# Designing an antibody Fv against a SelT/selW/selH selenoprotein domain

The site on this Nitrospirota bacterium SelT/selW/selH domain posed a mixed chemical problem. Hydrophobic side chains on a helix lay beside arginines, lysines and polar loops, so an antibody had to cover greasy surface while accommodating the charges around it. Structures and outcomes here were all computed, so every effect on binding is a prediction.

Target sequence: MKIVIKYCRVCNYLPIAARLGLDIKNEFGLDVEYKAAGSGVFDLFCDGELIYSKLGEGDRFPKKGEAVSLLKKEIEKRK

Starting Fv: VH: EVKLLESGPGLVQPSQTLSLTCTVSGFSLTSSTASWVRQPPGKGLEWIAAIDLFGDKRYNSALKSRLSINRDTSKSQVFLKMNSLQTEDTAIYFCTRTLILTFESYWGPGTMVTVSS VL: DIQMTQSPPSLSASLGDKVTITCQASQDFYDVYAWYQQKPGKAPRQLIRYASELMLGTPSRFSGSGSGRDFSFSISNVASEDIASYYCLQDVGSWTFGAGTKLEIK

Numbering runs sequentially along each chain, not by an antibody scheme. Antibody residues are labelled heavy-chain or light-chain, and the residues they contact belong to the target. Each variant was compared with the parent, the best design up to that point.

## 1. Light-chain Y30H

Light-chain Y30, in CDR-L1, lay against I16, R19, L20, P62, K63 and K64 and hydrogen-bonded to D23. With histidine there, the variant ranked far lower and was dropped. The smaller ring only grazed the target and lost the D23 bond, while several other light-chain contacts lapsed. Histidine probably could not span the gap between helix and loop.

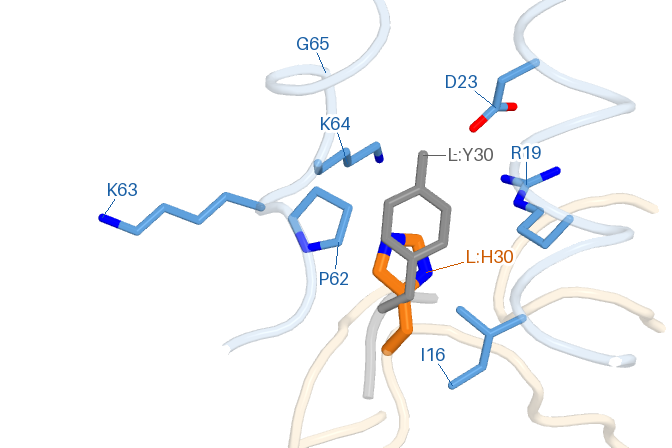
Light-chain Y30H near target I16, R19, D23 and P62 to G65, with the old side chain gray, the new one orange and the target blue. The close-ups each come from a single predicted structure, whose polar contacts are dashed; the text goes by what most predictions agree on, which may be fewer bonds.

## 2. Light-chain F29G

The neighboring light-chain F29 rested on I16 and F61. Replacing it with glycine left the ranking about level, and the parent stayed. Glycine kept only a faint touch on I16, suggesting that the ring's contacts had contributed little.

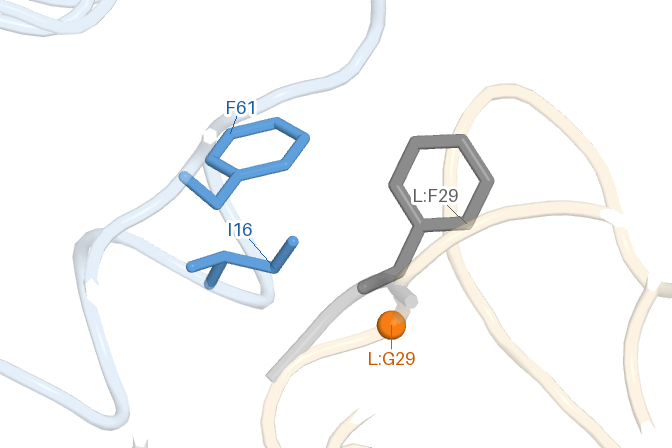
Light-chain F29G with target I16 and F61.

## 3. Light-chain D31Q

Light-chain D31, also in CDR-L1, formed salt bridges with R19 and K64. The glutamine variant was a far poorer predicted binder and was discarded. Both bridges vanished, and light-chain Y30 lost K64 too. A neutral amide was probably a weak substitute for a carboxylate between two positive charges.

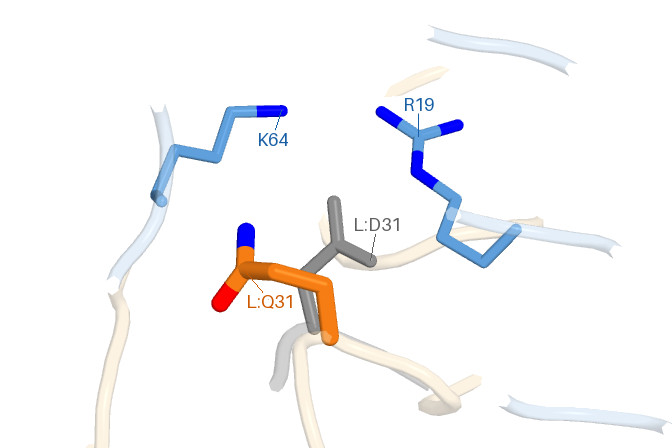
Light-chain D31Q with target R19 and K64.

## 4. Light-chain loops unchanged, heavy-chain R58N

Heavy-chain R58, in CDR-H2, leaned on N12 and hydrogen-bonded to it. Asparagine brought a predicted loss, so arginine stayed. The new side chain scarcely met N12 and was probably too short to reach that loop properly.

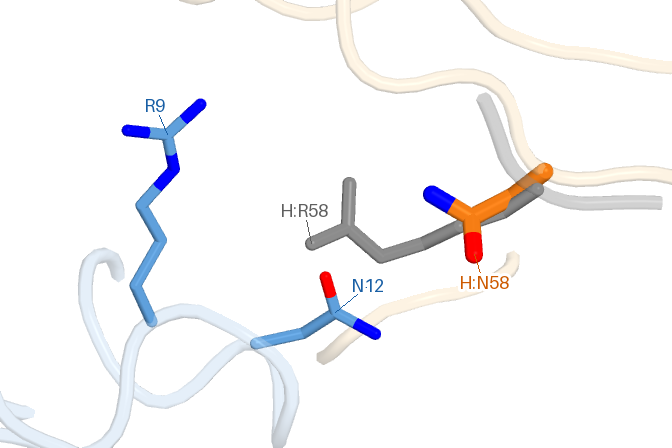
Heavy-chain R58N with target R9 and N12.

## 5. Heavy-chain I100L

In CDR-H3, heavy-chain I100 sat against L14. Its isomer leucine was inferior by the score and was not kept. Leucine touched both L14 and A18, so lost contact did not explain the result. Moving the branch point away from the backbone may have suited the loop less well.

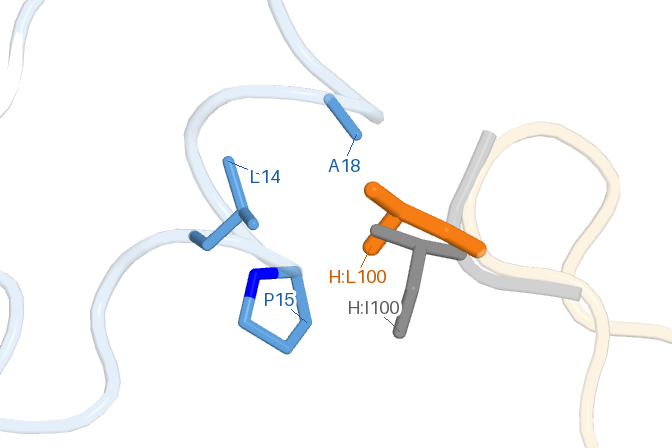
Heavy-chain I100L with target L14, P15 and A18.

## 6. Light-chain Y30N

Asparagine replaced light-chain Y30, the ring that bridged helix and loop and bonded to D23. This variant ranked far lower, leaving the parent in place. No reliable binding arrangement emerged, so its contacts could not be read. A small amide presumably supplied neither tyrosine's surface nor its reach.

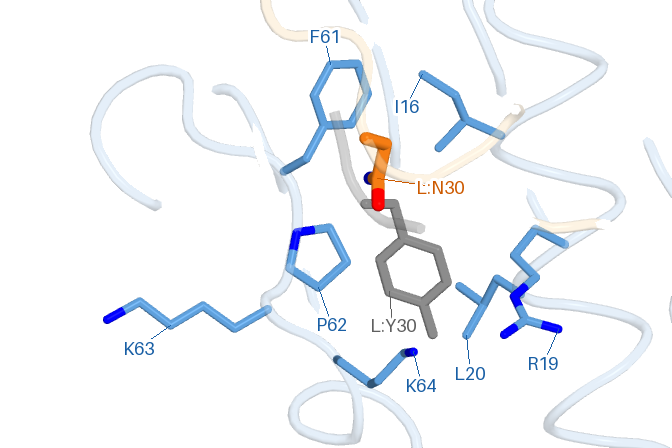
Light-chain Y30N with target I16, R19, L20 and F61 to K64.

## 7. Light-chain D31E

Glutamate preserved the charge of light-chain D31, the partner of R19 and K64, while adding a methylene. The predicted loss was large, and aspartate was retained. Glutamate bridged only K64, which light-chain Y30 no longer touched. Together with the glutamine variant, this suggested that charge alone was insufficient and that aspartate's length placed it between both partners.

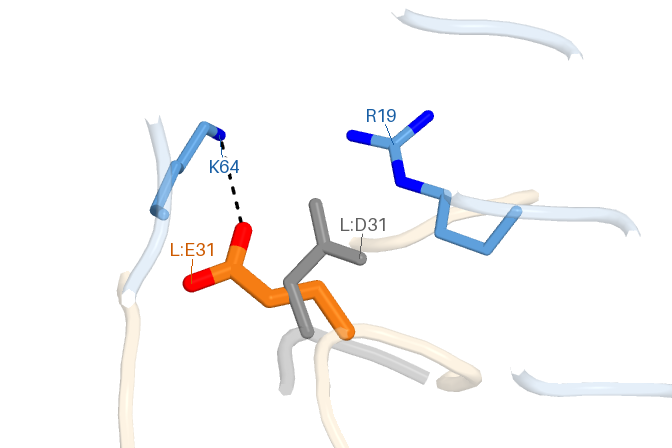
Light-chain D31E with target R19 and K64.

## 8. Heavy-chain I100V

Valine shortened heavy-chain I100, which contacted L14, by one carbon. The variant ranked higher and became the parent. Valine kept L14 and added P15. Unlike leucine, it retained the branch next to the backbone, and its compact shape probably settled more closely against the helix.

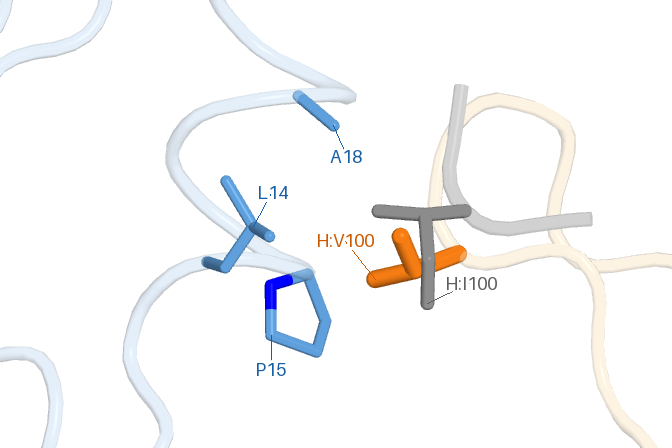
Heavy-chain I100V with target L14, P15 and A18.

## 9. Light-chain Y30W and E53Y

In this parent, light-chain Y30 contacted R19, D23 and P62 to K64, still hydrogen-bonding to D23. Light-chain E53, in CDR-L2, formed a salt bridge with R19. Changed to tryptophan and tyrosine respectively, they gave a variant far inferior by the score, and neither was kept.

Tryptophan covered I16, R19, L20 and P62 and bonded to the P62 backbone, but lost D23 and both lysines. The new tyrosine traded the R19 bridge for contact with L22, and light-chain D31 stopped packing against K64. The lost polar pairings probably outweighed the new packing, though the two replacements could not be judged separately.

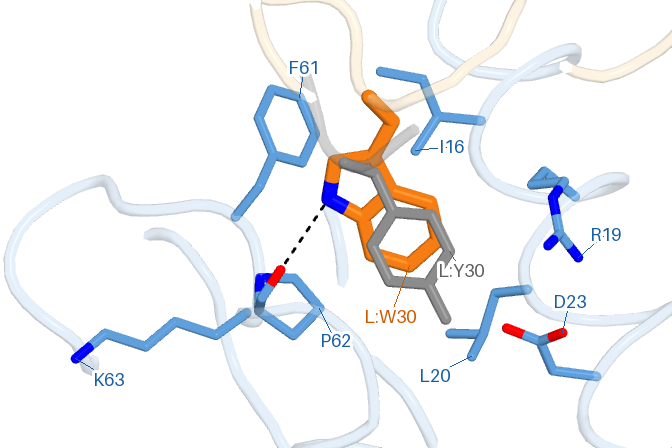
Light-chain Y30W with target I16, R19, L20, D23 and F61 to K63.

## 10. Heavy-chain T98L and L101Y

Both replacements fell in CDR-H3, where heavy-chain T98 had no persistent target contact and heavy-chain L101 only brushed A18 and L22. The pair produced a predicted gain and was carried forward. The new leucine stayed clear of the target, while the tyrosine lay against L14, A18 and Y34. That broader hydrophobic coverage was a plausible cause, but the pairing left each replacement's share unresolved.

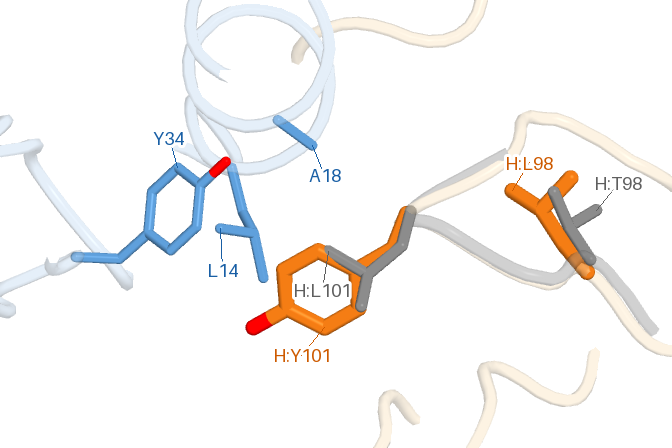
Heavy-chain L101Y and T98L with target L14, A18 and Y34.

## 11. Heavy-chain L99N

Heavy-chain L99, in the same loop, had no lasting contact with the target. An asparagine variant ranked about the same, so the parent stood. Asparagine made no regular contact either, which probably explained the tolerance.

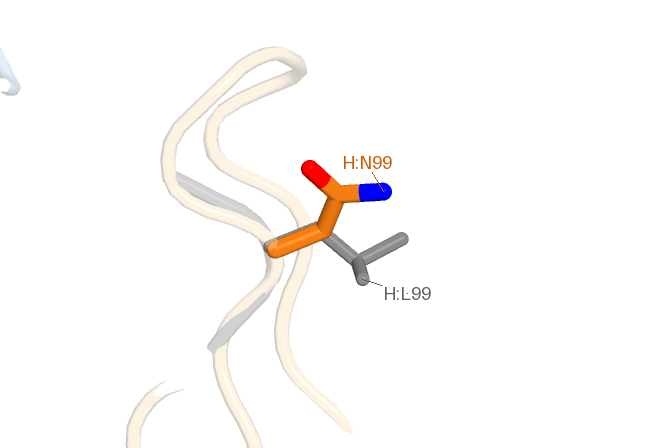
Heavy-chain L99N, with no target residue close enough to draw.

## 12. Heavy-chain R58Y

Heavy-chain R58 now hydrogen-bonded to the R9 backbone while resting on N12. Tyrosine made little difference to predicted binding and was not adopted. It reproduced both interactions, although some light-chain contacts shifted. Given the loss with asparagine, reach and hydrogen bonding seemed to matter more here than positive charge.

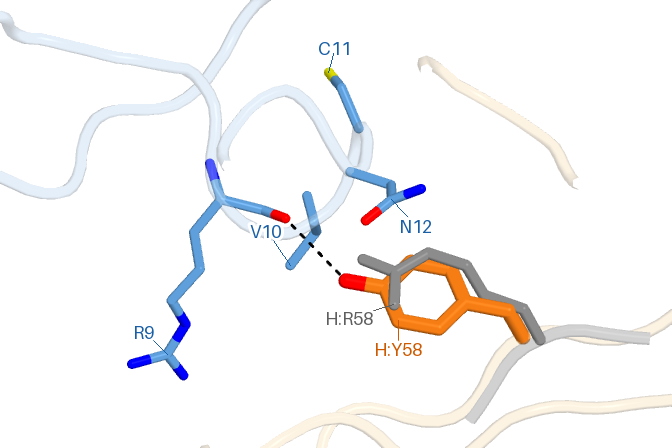
Heavy-chain R58Y with target R9, V10, C11 and N12.

## 13. Heavy-chain Y101N and light-chain F29L

Heavy-chain Y101 covered L14, A18 and Y34, and light-chain F29 touched I16 and F61. With asparagine and leucine in their respective places, the variant was a poorer predicted binder and was set aside. Asparagine barely reached A18, while leucine kept only F61. Since light-chain position 29 had tolerated glycine, losing the tyrosine was the likelier cause.

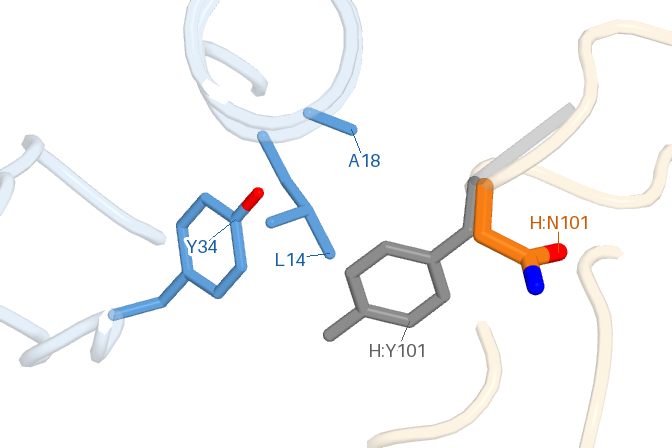
Heavy-chain Y101N with target L14, A18 and Y34.

## 14. Light-chain F29L

Leucine alone replaced light-chain F29, the ring on I16 and F61. The ranking was essentially unchanged, and phenylalanine stayed. Leucine again held only F61, while light-chain Y30 picked up L20 and light-chain V92 picked up F61. This pointed to heavy-chain Y101N as the source of the preceding loss.

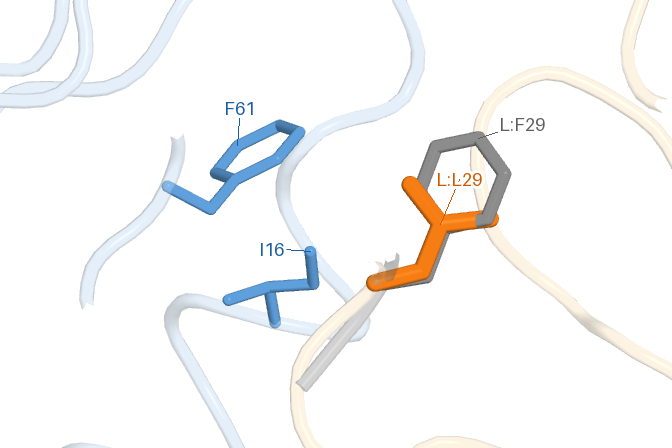
Light-chain F29L with target I16 and F61.

## 15. Light-chain D91V

Light-chain D91, in CDR-L3, sat against P15 and bonded to N12 through its backbone. The valine variant was superior by the score and was kept. Both interactions persisted, and light-chain V92 lost Y13, so contacts alone did not explain the gain. Valine may have spared the cost of burying an unpaired charge against proline.

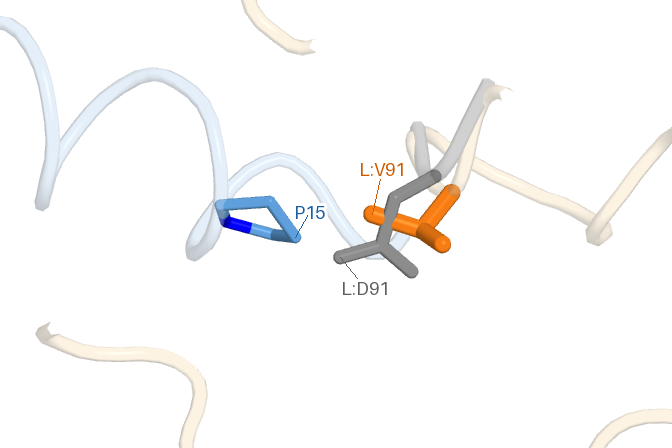
Light-chain D91V with target P15.

## The resulting design

The best design combined heavy-chain T98L, I100V and L101Y with light-chain D91V. It ranked far higher than the start, with a confidently modelled interface.

Final Fv: VH: EVKLLESGPGLVQPSQTLSLTCTVSGFSLTSSTASWVRQPPGKGLEWIAAIDLFGDKRYNSALKSRLSINRDTSKSQVFLKMNSLQTEDTAIYFCTRLLVYTFESYWGPGTMVTVSS VL: DIQMTQSPPSLSASLGDKVTITCQASQDFYDVYAWYQQKPGKAPRQLIRYASELMLGTPSRFSGSGSGRDFSFSISNVASEDIASYYCLQVVGSWTFGAGTKLEIK

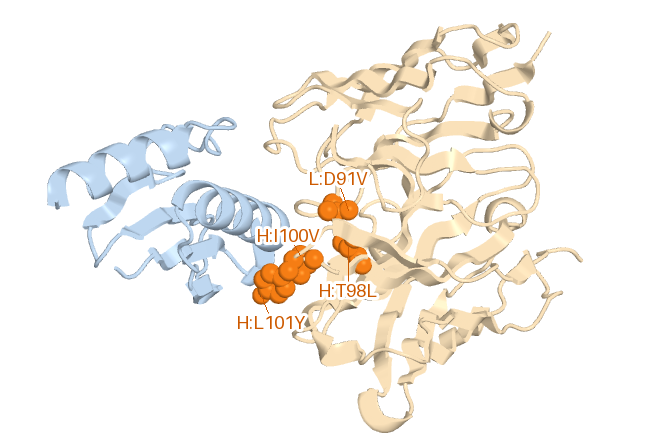
The final complex, with the target pale blue, the antibody pale orange and side chains that differ from the start as orange spheres.

## What the predictions favored

On the charged side of the site, the predictions favored an exact fit: light-chain Y30 reaching D23, and light-chain D31 between R19 and K64. Every variant altering either fared far worse, even with glutamate for aspartate. Light-chain E53 also paired with R19 but was never changed alone.

On the hydrophobic side, they favored compact heavy-chain V100 against L14 and P15, a broad ring at heavy-chain 101 across L14, A18 and Y34, and valine over aspartate at light-chain 91. Heavy-chain 58 suited a long hydrogen-bonding residue, either arginine or tyrosine. Light-chain 29 and heavy-chain 99 tolerated the replacements tried. Beyond disturbing light-chain Y30 and D31, the choices to avoid were leucine at heavy-chain 100 and a short amide at heavy-chain 58 or, probably, 101.